Designing a nanobody against thioredoxin H-type 5

The target was thioredoxin H-type 5 from Andropogoneae.

Target sequence: MSLTTQVFGPPGYRRWWIYYIVNDTDQLSKALNRHDHLVVFMFSAEWNEPCKAMKKPFRDMARARKMQAVFCLVDIDKLKDAVAQQFQVEALPTFVLYKNGIQKERVVGAKVDDLRAAIDRNI

Starting nanobody, numbered sequentially along the chain: QVQLVESGGGVVQPGRSLRLSCAASGFTLKSYQMGWYRQAPGKQRELVASIFNLVNNINYADSVKGRFTISRDNSKNTMYLQMNSLKPEDTAVYYCAKFVSRGSQPSEYWGQGTQVTVSS

Predicted complex (target, then binder):
């Protein structure tokens, strides 16, 4: 598997695999193939302030739900524009929830409570 | 204006093949997730196959894996469903779908459907 796992916490402490970094089309396709799991994509950019503000809430949600859902951070600057457009991402951050090949919901903007509710509806 | 026109349905014997077509107009097919649904009498519509053209990701329902193949011809703005080894259980109206994701509420835009009947 070519997905990159993020590990949080200082050395010697209990660690959780929290979210995957998705930087290309192959990694996107593999994330979509996590059948029978809710897949939560965060489309983001490193320079975008609302994306920066959402990283801790996103990580916290991922940690709390690691057994029920797969969380993926997607860097939009590393994708070809046509690929990002296929997900119809027009603002950052955009969260897209997928399960079994179908988009379930999306949340546009740094809306922590809306995201949490959308995730909990689809786990 | 967005239009999806399904064709290629018919009546066939078990074990035979059919190829469904979905001609799309009003949008560029490869820019969207597309899919095939079917609805048998008295049942809910179910996803049969879907494709993310630019991500090269294809999904199939378990009941059709190995028998059905989704594909596209972007120069004709057309999607296909090749259906091999057809069974009576495949009898349904088949719908082409464009997945729409603007705003917070995903939805599908559908064609009128094409009937597939597999009978002895």
């Amino acid at each position: 598997m070519s997905l990159t796992t993020q590990v949080f916490g200082p050395p010697g402490y209990r660690r959780w695999w929290i979210y995957y970094i998705v930087n290309d089309t192959d990694q996107l396709s593999k994330a979509l193939n996590r059948h029978d799991h809710l897949v939560v994509f965060m489309f983001s950019a490193e320079w975008n302030e609302p994306c920066k503000a959402m990283k801790k809430p996103f990580r916290d949600m991922a940690r709390a739900r690691k057994m029920q859902a797969v969380f993926c951070l997607v860097d939009i600057d590393k994708l070809k524009d046509a690929v990002a457009q296929q997900f119809q991402v027009e603002a950052l951050p955009t969260f897209v929830l997928y399960k079994n090949g179908i988009q379930k919901e999306r949340v546009v903007g740094a809306k922590v409570d809306d995201l949490r509710a959308a995730i909990d509806r689809n786990i | 204006q967005v239009q999806l026109v399904e064709s290629g349905g018919g009546v066939v014997q078990p074990g035979r093949s059919l190829r469904l077509s979905c001609a799309a107009s009003g949008f560029t097919l490869k820019s969207y997730q597309m899919g095939w649904y079917r609805q048998a009498p008295g049942k809910q519509r179910e996803l049969v196959a879907s494709i993310f053209n630019l991500v090269n990701n294809i999904n199939y329902a378990d009941s059709v894996k190995g028998r059905f193949t989704i594909s596209r011809d972007n120069s004709k703005n057309t999607m296909y469903l090749q259906m091999n080894s057809l069974k009576p259980e495949d009898t349904a109206v088949y719908y082409c779908a464009k997945f729409v994701s603007r705003g917070s509420q995903p939805s599908e835009y559908w064609g009128q459907g094409t009937q597939v009947t597999v009978s002895s």

All structures and binding outcomes here were predicted by a computer model, and none was measured.

We began with Asn57Phe in the binder's CDR2, where the asparagine hydrogen-bonded to the target's Ser29 and Asn33 and rested against Leu32. By the model, the variant was far less likely to bind. It could not be placed reliably, perhaps because a bulky ring had displaced those hydrogen bonds without fitting its surroundings. The starting nanobody remained the working design.

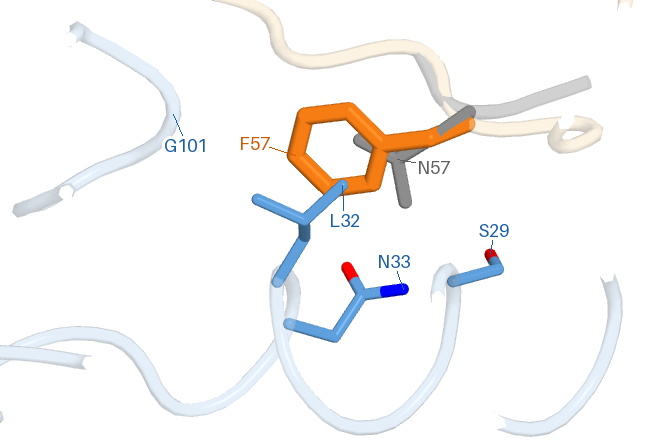
Asn57Phe is shown with the old side chain in gray, the new one in orange, and target Ser29, Leu32, Asn33 and Gly101 in blue. In every panel, a dashed line is a polar contact in that particular model; the description keeps to bonds found in a majority of the models.

Round two tried Pro106Ile in CDR3, where the proline lay against the target strand at Gln103, Lys104 and Glu105. The model found binding more likely, and this became the working design. Isoleucine exchanged the Lys104 contact for target Arg106, and binder Gly103 gained a backbone hydrogen bond to that arginine. Removing proline's constraint may have let the loop settle along the strand.

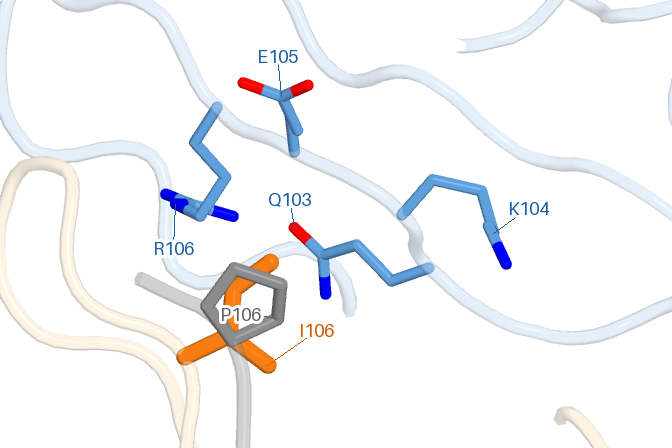
Pro106Ile is shown with target Gln103, Lys104, Glu105 and Arg106.

Next, Gly103Ala added a methyl group to that same hydrogen-bonding glycine. Predicted binding became less likely, so glycine stayed. The bond to target Arg106 survived and some packing appeared elsewhere, so the contacts did not explain the decline.

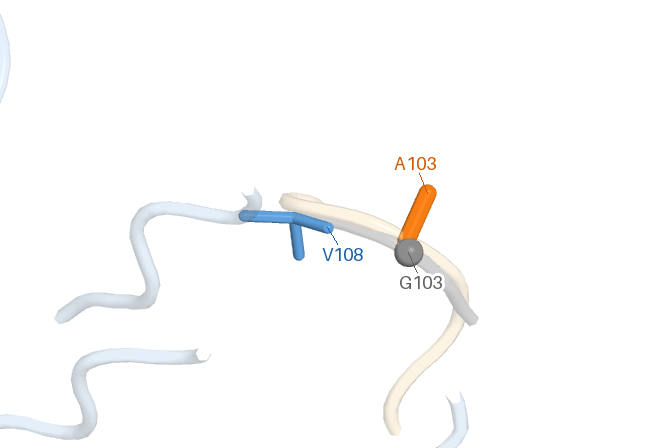
Gly103Ala is shown beside target Val108.

Round four combined Val55Gln and Gly103Ile. The CDR2 valine sat against Leu28 and Ser29 on a target helix, while the glycine's backbone held target Arg106. The pair was far less likely to bind, by the model, and was dropped. No dependable pose emerged. A polar group against the helix or bulk in CDR3 could have been responsible.

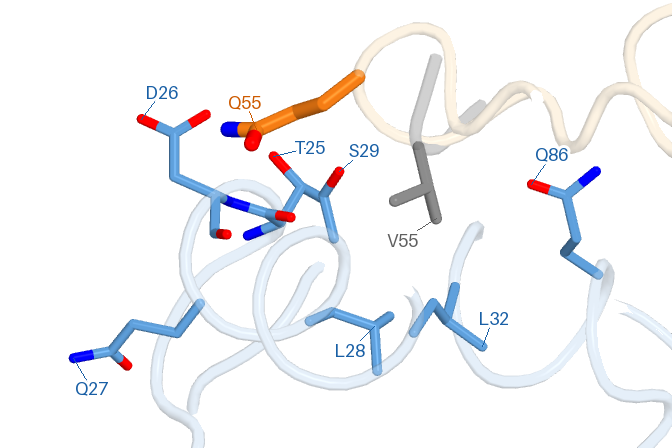
Val55Gln, with the variant laid onto the earlier pose, is shown near target Thr25, Leu28, Ser29, Leu32 and Gln86.

Round five brought Tyr32Leu, Ser50Asn and Val55Leu. The CDR1 tyrosine touched target Gln88 and bonded through its backbone to Gln86. In CDR2, the serine grazed target Gly101, and the valine met Leu28 and Ser29. The model judged binding far less likely, and none was kept. Without a trustworthy structure, the blame could not be divided.

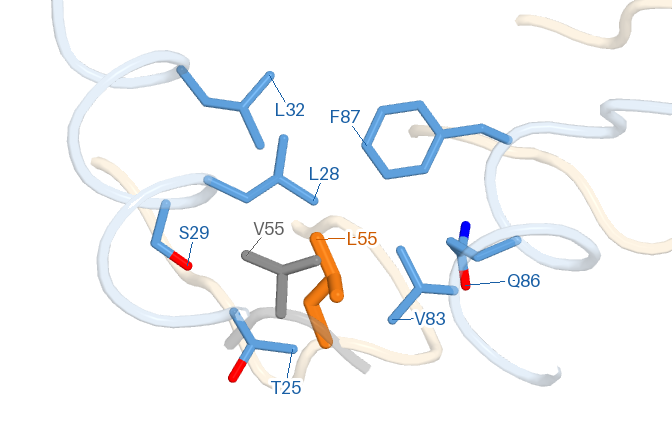
Val55Leu is shown among target Thr25, Leu28, Ser29, Leu32, Val83, Gln86 and Phe87.

Then came Tyr32Ile with Phe52Met, changing the tyrosine beside target Gln88 and a CDR2 ring nestled among target Leu32, Gln86, Phe87 and Tyr98. This variant was predicted less likely to bind and was set aside. Isoleucine kept the backbone bond but touched target Phe87 in place of Gln88, and methionine missed Tyr98. Removing both aromatic rings may have loosened the fit.

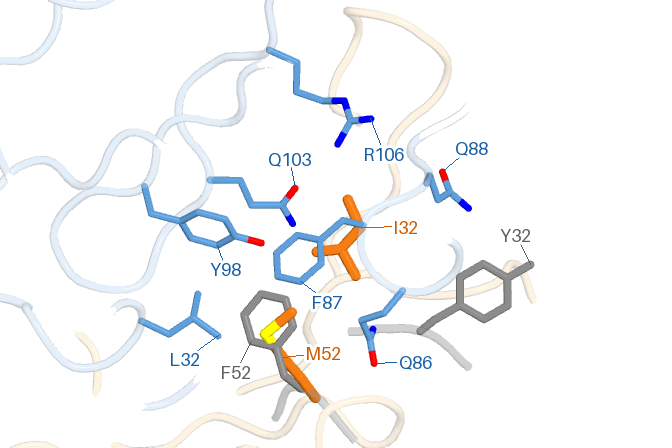
Phe52Met and Tyr32Ile are shown with target Leu32, Gln86, Phe87, Gln88 and Tyr98.

Round seven paired Phe52Met with Asn57Phe, replacing that same ring and the asparagine bonded to target Ser29 and Asn33. Together they made binding more likely, by the model, and both entered the working design. Methionine now kept all of the old ring's partners, while Phe57 lay against target Leu32, Asn33 and Gly101. A flexible methionine plausibly made room for the ring that had fared badly in round one, although the binder had also acquired Ile106 since then.

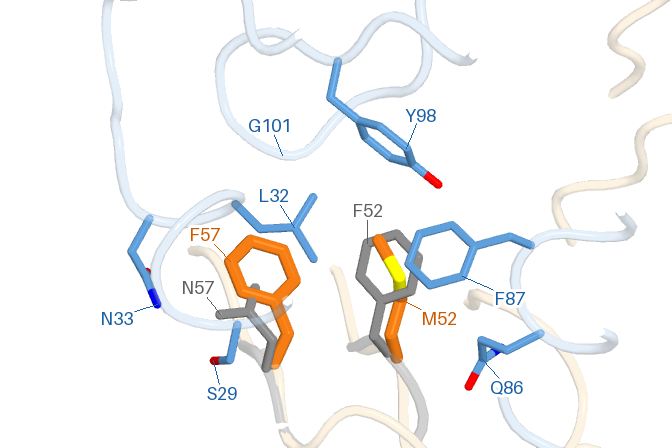
Phe52Met and Asn57Phe are shown with target Ser29, Leu32, Asn33, Gln86, Phe87, Tyr98 and Gly101.

Round eight tried Leu54Gly and Gly103Phe. The CDR2 leucine covered Ala82 and Gln86 on another target helix, and the glycine bonded to target Arg106. The modelled chance of binding fell, and we kept neither. Phe103 added contacts with target Glu90, but Gly54 retained only its backbone bond, and binder Met52 lost target Leu32. The lost packing may have outweighed the gain.

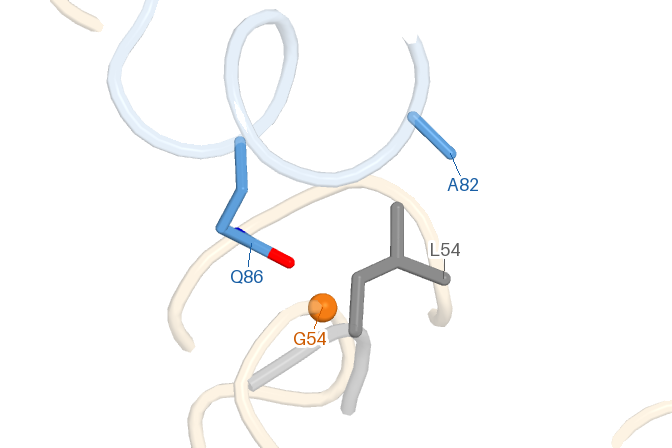
Leu54Gly is shown with target Ala82 and Gln86.

Round nine introduced Asn53Glu, Leu54Val and Ser101Ala. The asparagine only brushed target Gln86, and the leucine covered Ala82 and Gln86. The CDR3 serine contacted target Gln88 and Arg106 and hydrogen-bonded to Gln103. The model rated this variant more likely to bind, and all three were carried forward. Valine additionally reached target Val83, alanine gave up the Gln103 bond, and glutamate stayed peripheral. A closer hydrophobic fit on the helix may have helped, though no mutation was tested alone.

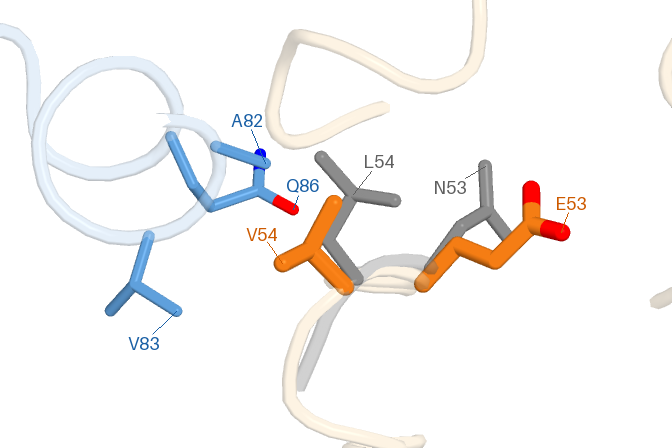
Leu54Val and Asn53Glu are shown with target Ala82, Val83 and Gln86.

Met52Ile followed, at the methionine lying among target Leu32, Gln86, Phe87 and Tyr98. Binding was less likely in the prediction, so methionine remained. Isoleucine lost Leu32, and binder Val54 lost its backbone bond to target Gln86. The shorter, branched chain probably could not span this patch.

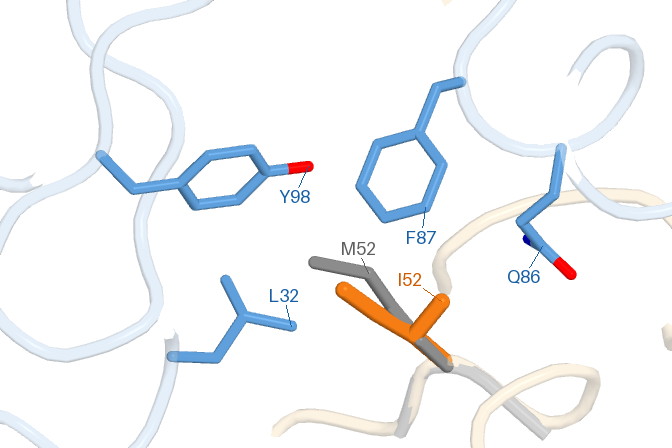
Met52Ile is shown with target Leu32, Gln86, Phe87 and Tyr98.

Round eleven coupled Met52Ile, in that same patch, with Ser104Asn, at a CDR3 serine that skimmed target Arg106, Val107 and Val108. By the model, the pair was less likely to bind, and it was discarded. Asparagine hydrogen-bonded to the backbone of Val108, but apparently that could not make up for isoleucine again missing target Leu32.

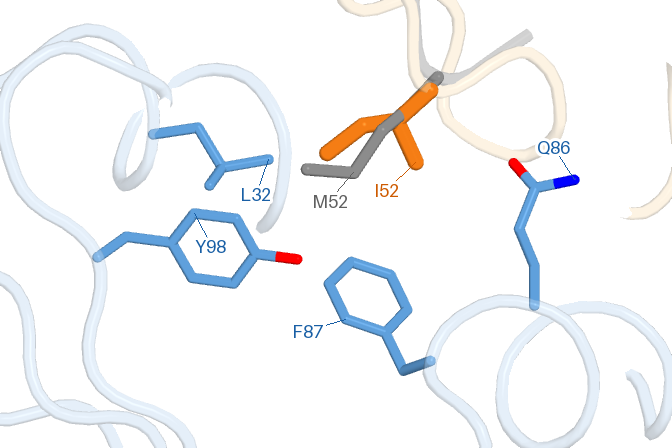
Met52Ile is shown amid target Leu32, Gln86, Phe87 and Tyr98.

Round twelve made Gln33Glu in CDR1 and Phe99Leu in CDR3. The glutamine bonded to the backbone of target Gly101, and the phenylalanine hardly reached Gln88. Binding came out more likely in the model, giving a new working design. Glutamate hydrogen-bonded to target Tyr98 and Gln103, while leucine leaned on Gln103 and made a backbone bond to Gln88. A carboxylate accepts hydrogen bonds well from hydroxyls and amides, and the smaller leucine may have eased the approach, so either could have contributed.

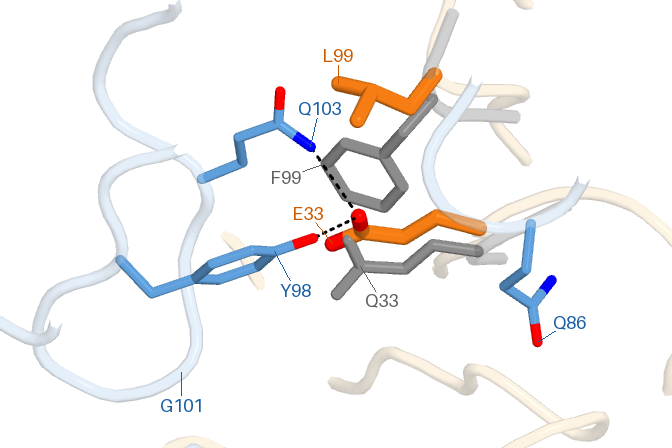
Gln33Glu and Phe99Leu are shown with target Gln86, Tyr98, Gly101 and Gln103.

Ser31His and Glu33His came next, both in CDR1. The serine touched target Gln85 and bonded through its backbone to Gln86, and the glutamate held Tyr98 and Gln103. The model made this variant less likely to bind, and the working design stood. His31 preserved the serine's contacts, but His33 lost the glutamate's hydrogen bonds, making it the likelier cause.

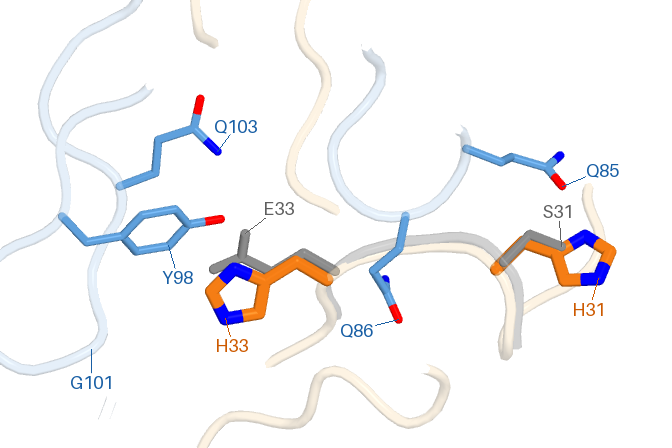
Glu33His and Ser31His are shown with target Gln85, Gln86, Tyr98, Gly101 and Gln103.

Round fourteen tested Gly103Asp and Ile106Glu, at the glycine bonded to target Arg106 and the isoleucine lying across target Gln103, Glu105 and Arg106. Predicted binding was far less likely, and both were rejected. The new residues left the strand, and binder Glu33 and Leu99 lost their hold on target Gln103. Acidic groups are costly to bury, and target Glu105 may have repelled them despite the neighboring arginine.

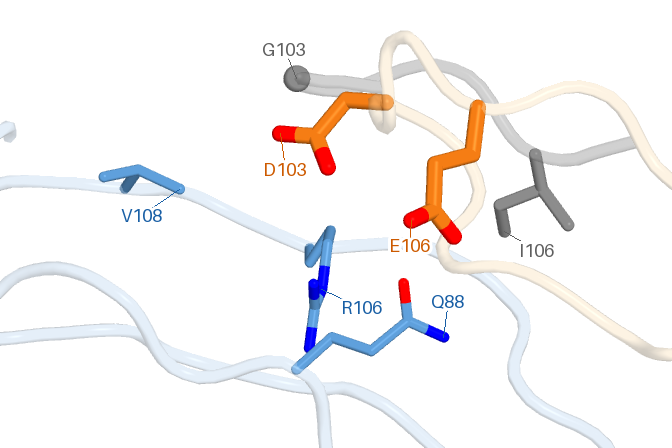
Ile106Glu and Gly103Asp, with the old binder laid onto the new pose, are shown with target Gln88, Arg106 and Val108.

Ala101Leu then enlarged a CDR3 residue that sat against target Gln88 and Arg106, with a backbone bond to Gln88. This one mutation left the nanobody far less likely to bind, by the model, so alanine stayed. Leucine touched target Gln103 and Arg106 but lost Gln88 altogether, suggesting that only a small side chain let the backbone come close.

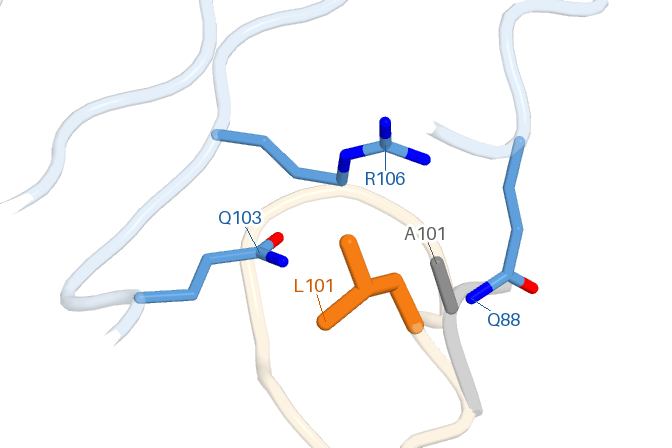
Ala101Leu is shown with target Gln88, Gln103 and Arg106.

Round sixteen returned to Met52Ile, with the binder now carrying Glu33 and Leu99 and its methionine still touching target Leu32, Gln86, Phe87 and Tyr98. The model again found binding less likely. Leu32 was lost once more, as were backbone bonds from binder Ser31 and Glu53 to target Gln86, supporting the idea that reach mattered here.

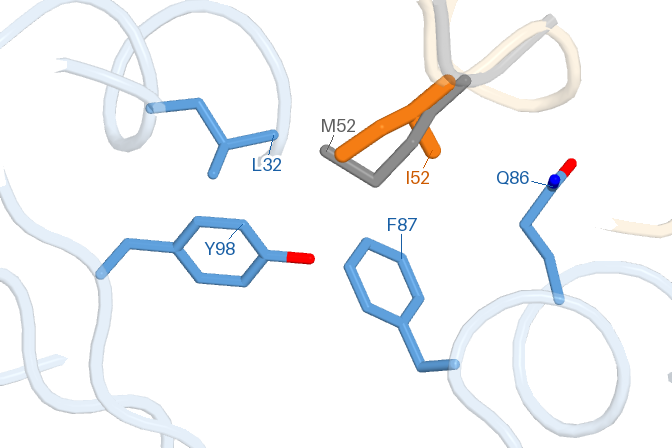
Met52Ile is shown against target Leu32, Gln86, Phe87 and Tyr98.

The best design was therefore the one from round twelve, carrying Gln33Glu, Phe52Met, Asn53Glu, Leu54Val, Asn57Phe, Phe99Leu, Ser101Ala and Pro106Ile. By the model, it was far more likely to bind than the starting nanobody, and its interface was predicted with confidence.

Final sequence: QVQLVESGGGVVQPGRSLRLSCAASGFTLKSYEMGWYRQAPGKQRELVASIMEVVNFINYADSVKGRFTISRDNSKNTMYLQMNSLKPEDTAVYYCAKLVARGSQISEYWGQGTQVTVSS

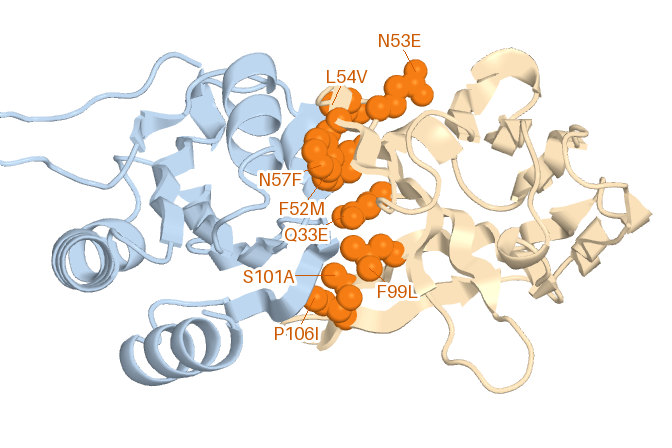
The whole final complex is shown with the target in pale blue, the binder in pale orange, and side chains that differ from the start as orange spheres.

So what did this target want from a binder? In CDR2, the predictions favored hydrophobic side chains against the target's helices: a long, flexible Met52 reaching from Leu32 to Tyr98, Phe57 in company with that methionine, and valines at 54 and 55. Nearby they favored a hydrogen-bond acceptor, Glu33, facing target Tyr98 and Gln103, together with Leu99. In CDR3 they also preferred a small residue at 101, glycine at 103 and a nonpolar Ile106 along the target strand. Bonds from the binder's backbone to target Gln86, Gln88 and Arg106 tied these loops down.

The predictions argued against isoleucine at binder position 52, bulk at 101, and Phe57 on its own in the starting nanobody. On the weaker evidence of combined mutations, they also disfavored histidine at 33, glycine at 54, replacing Tyr32 or Val55, and acidic side chains at 103 and 106.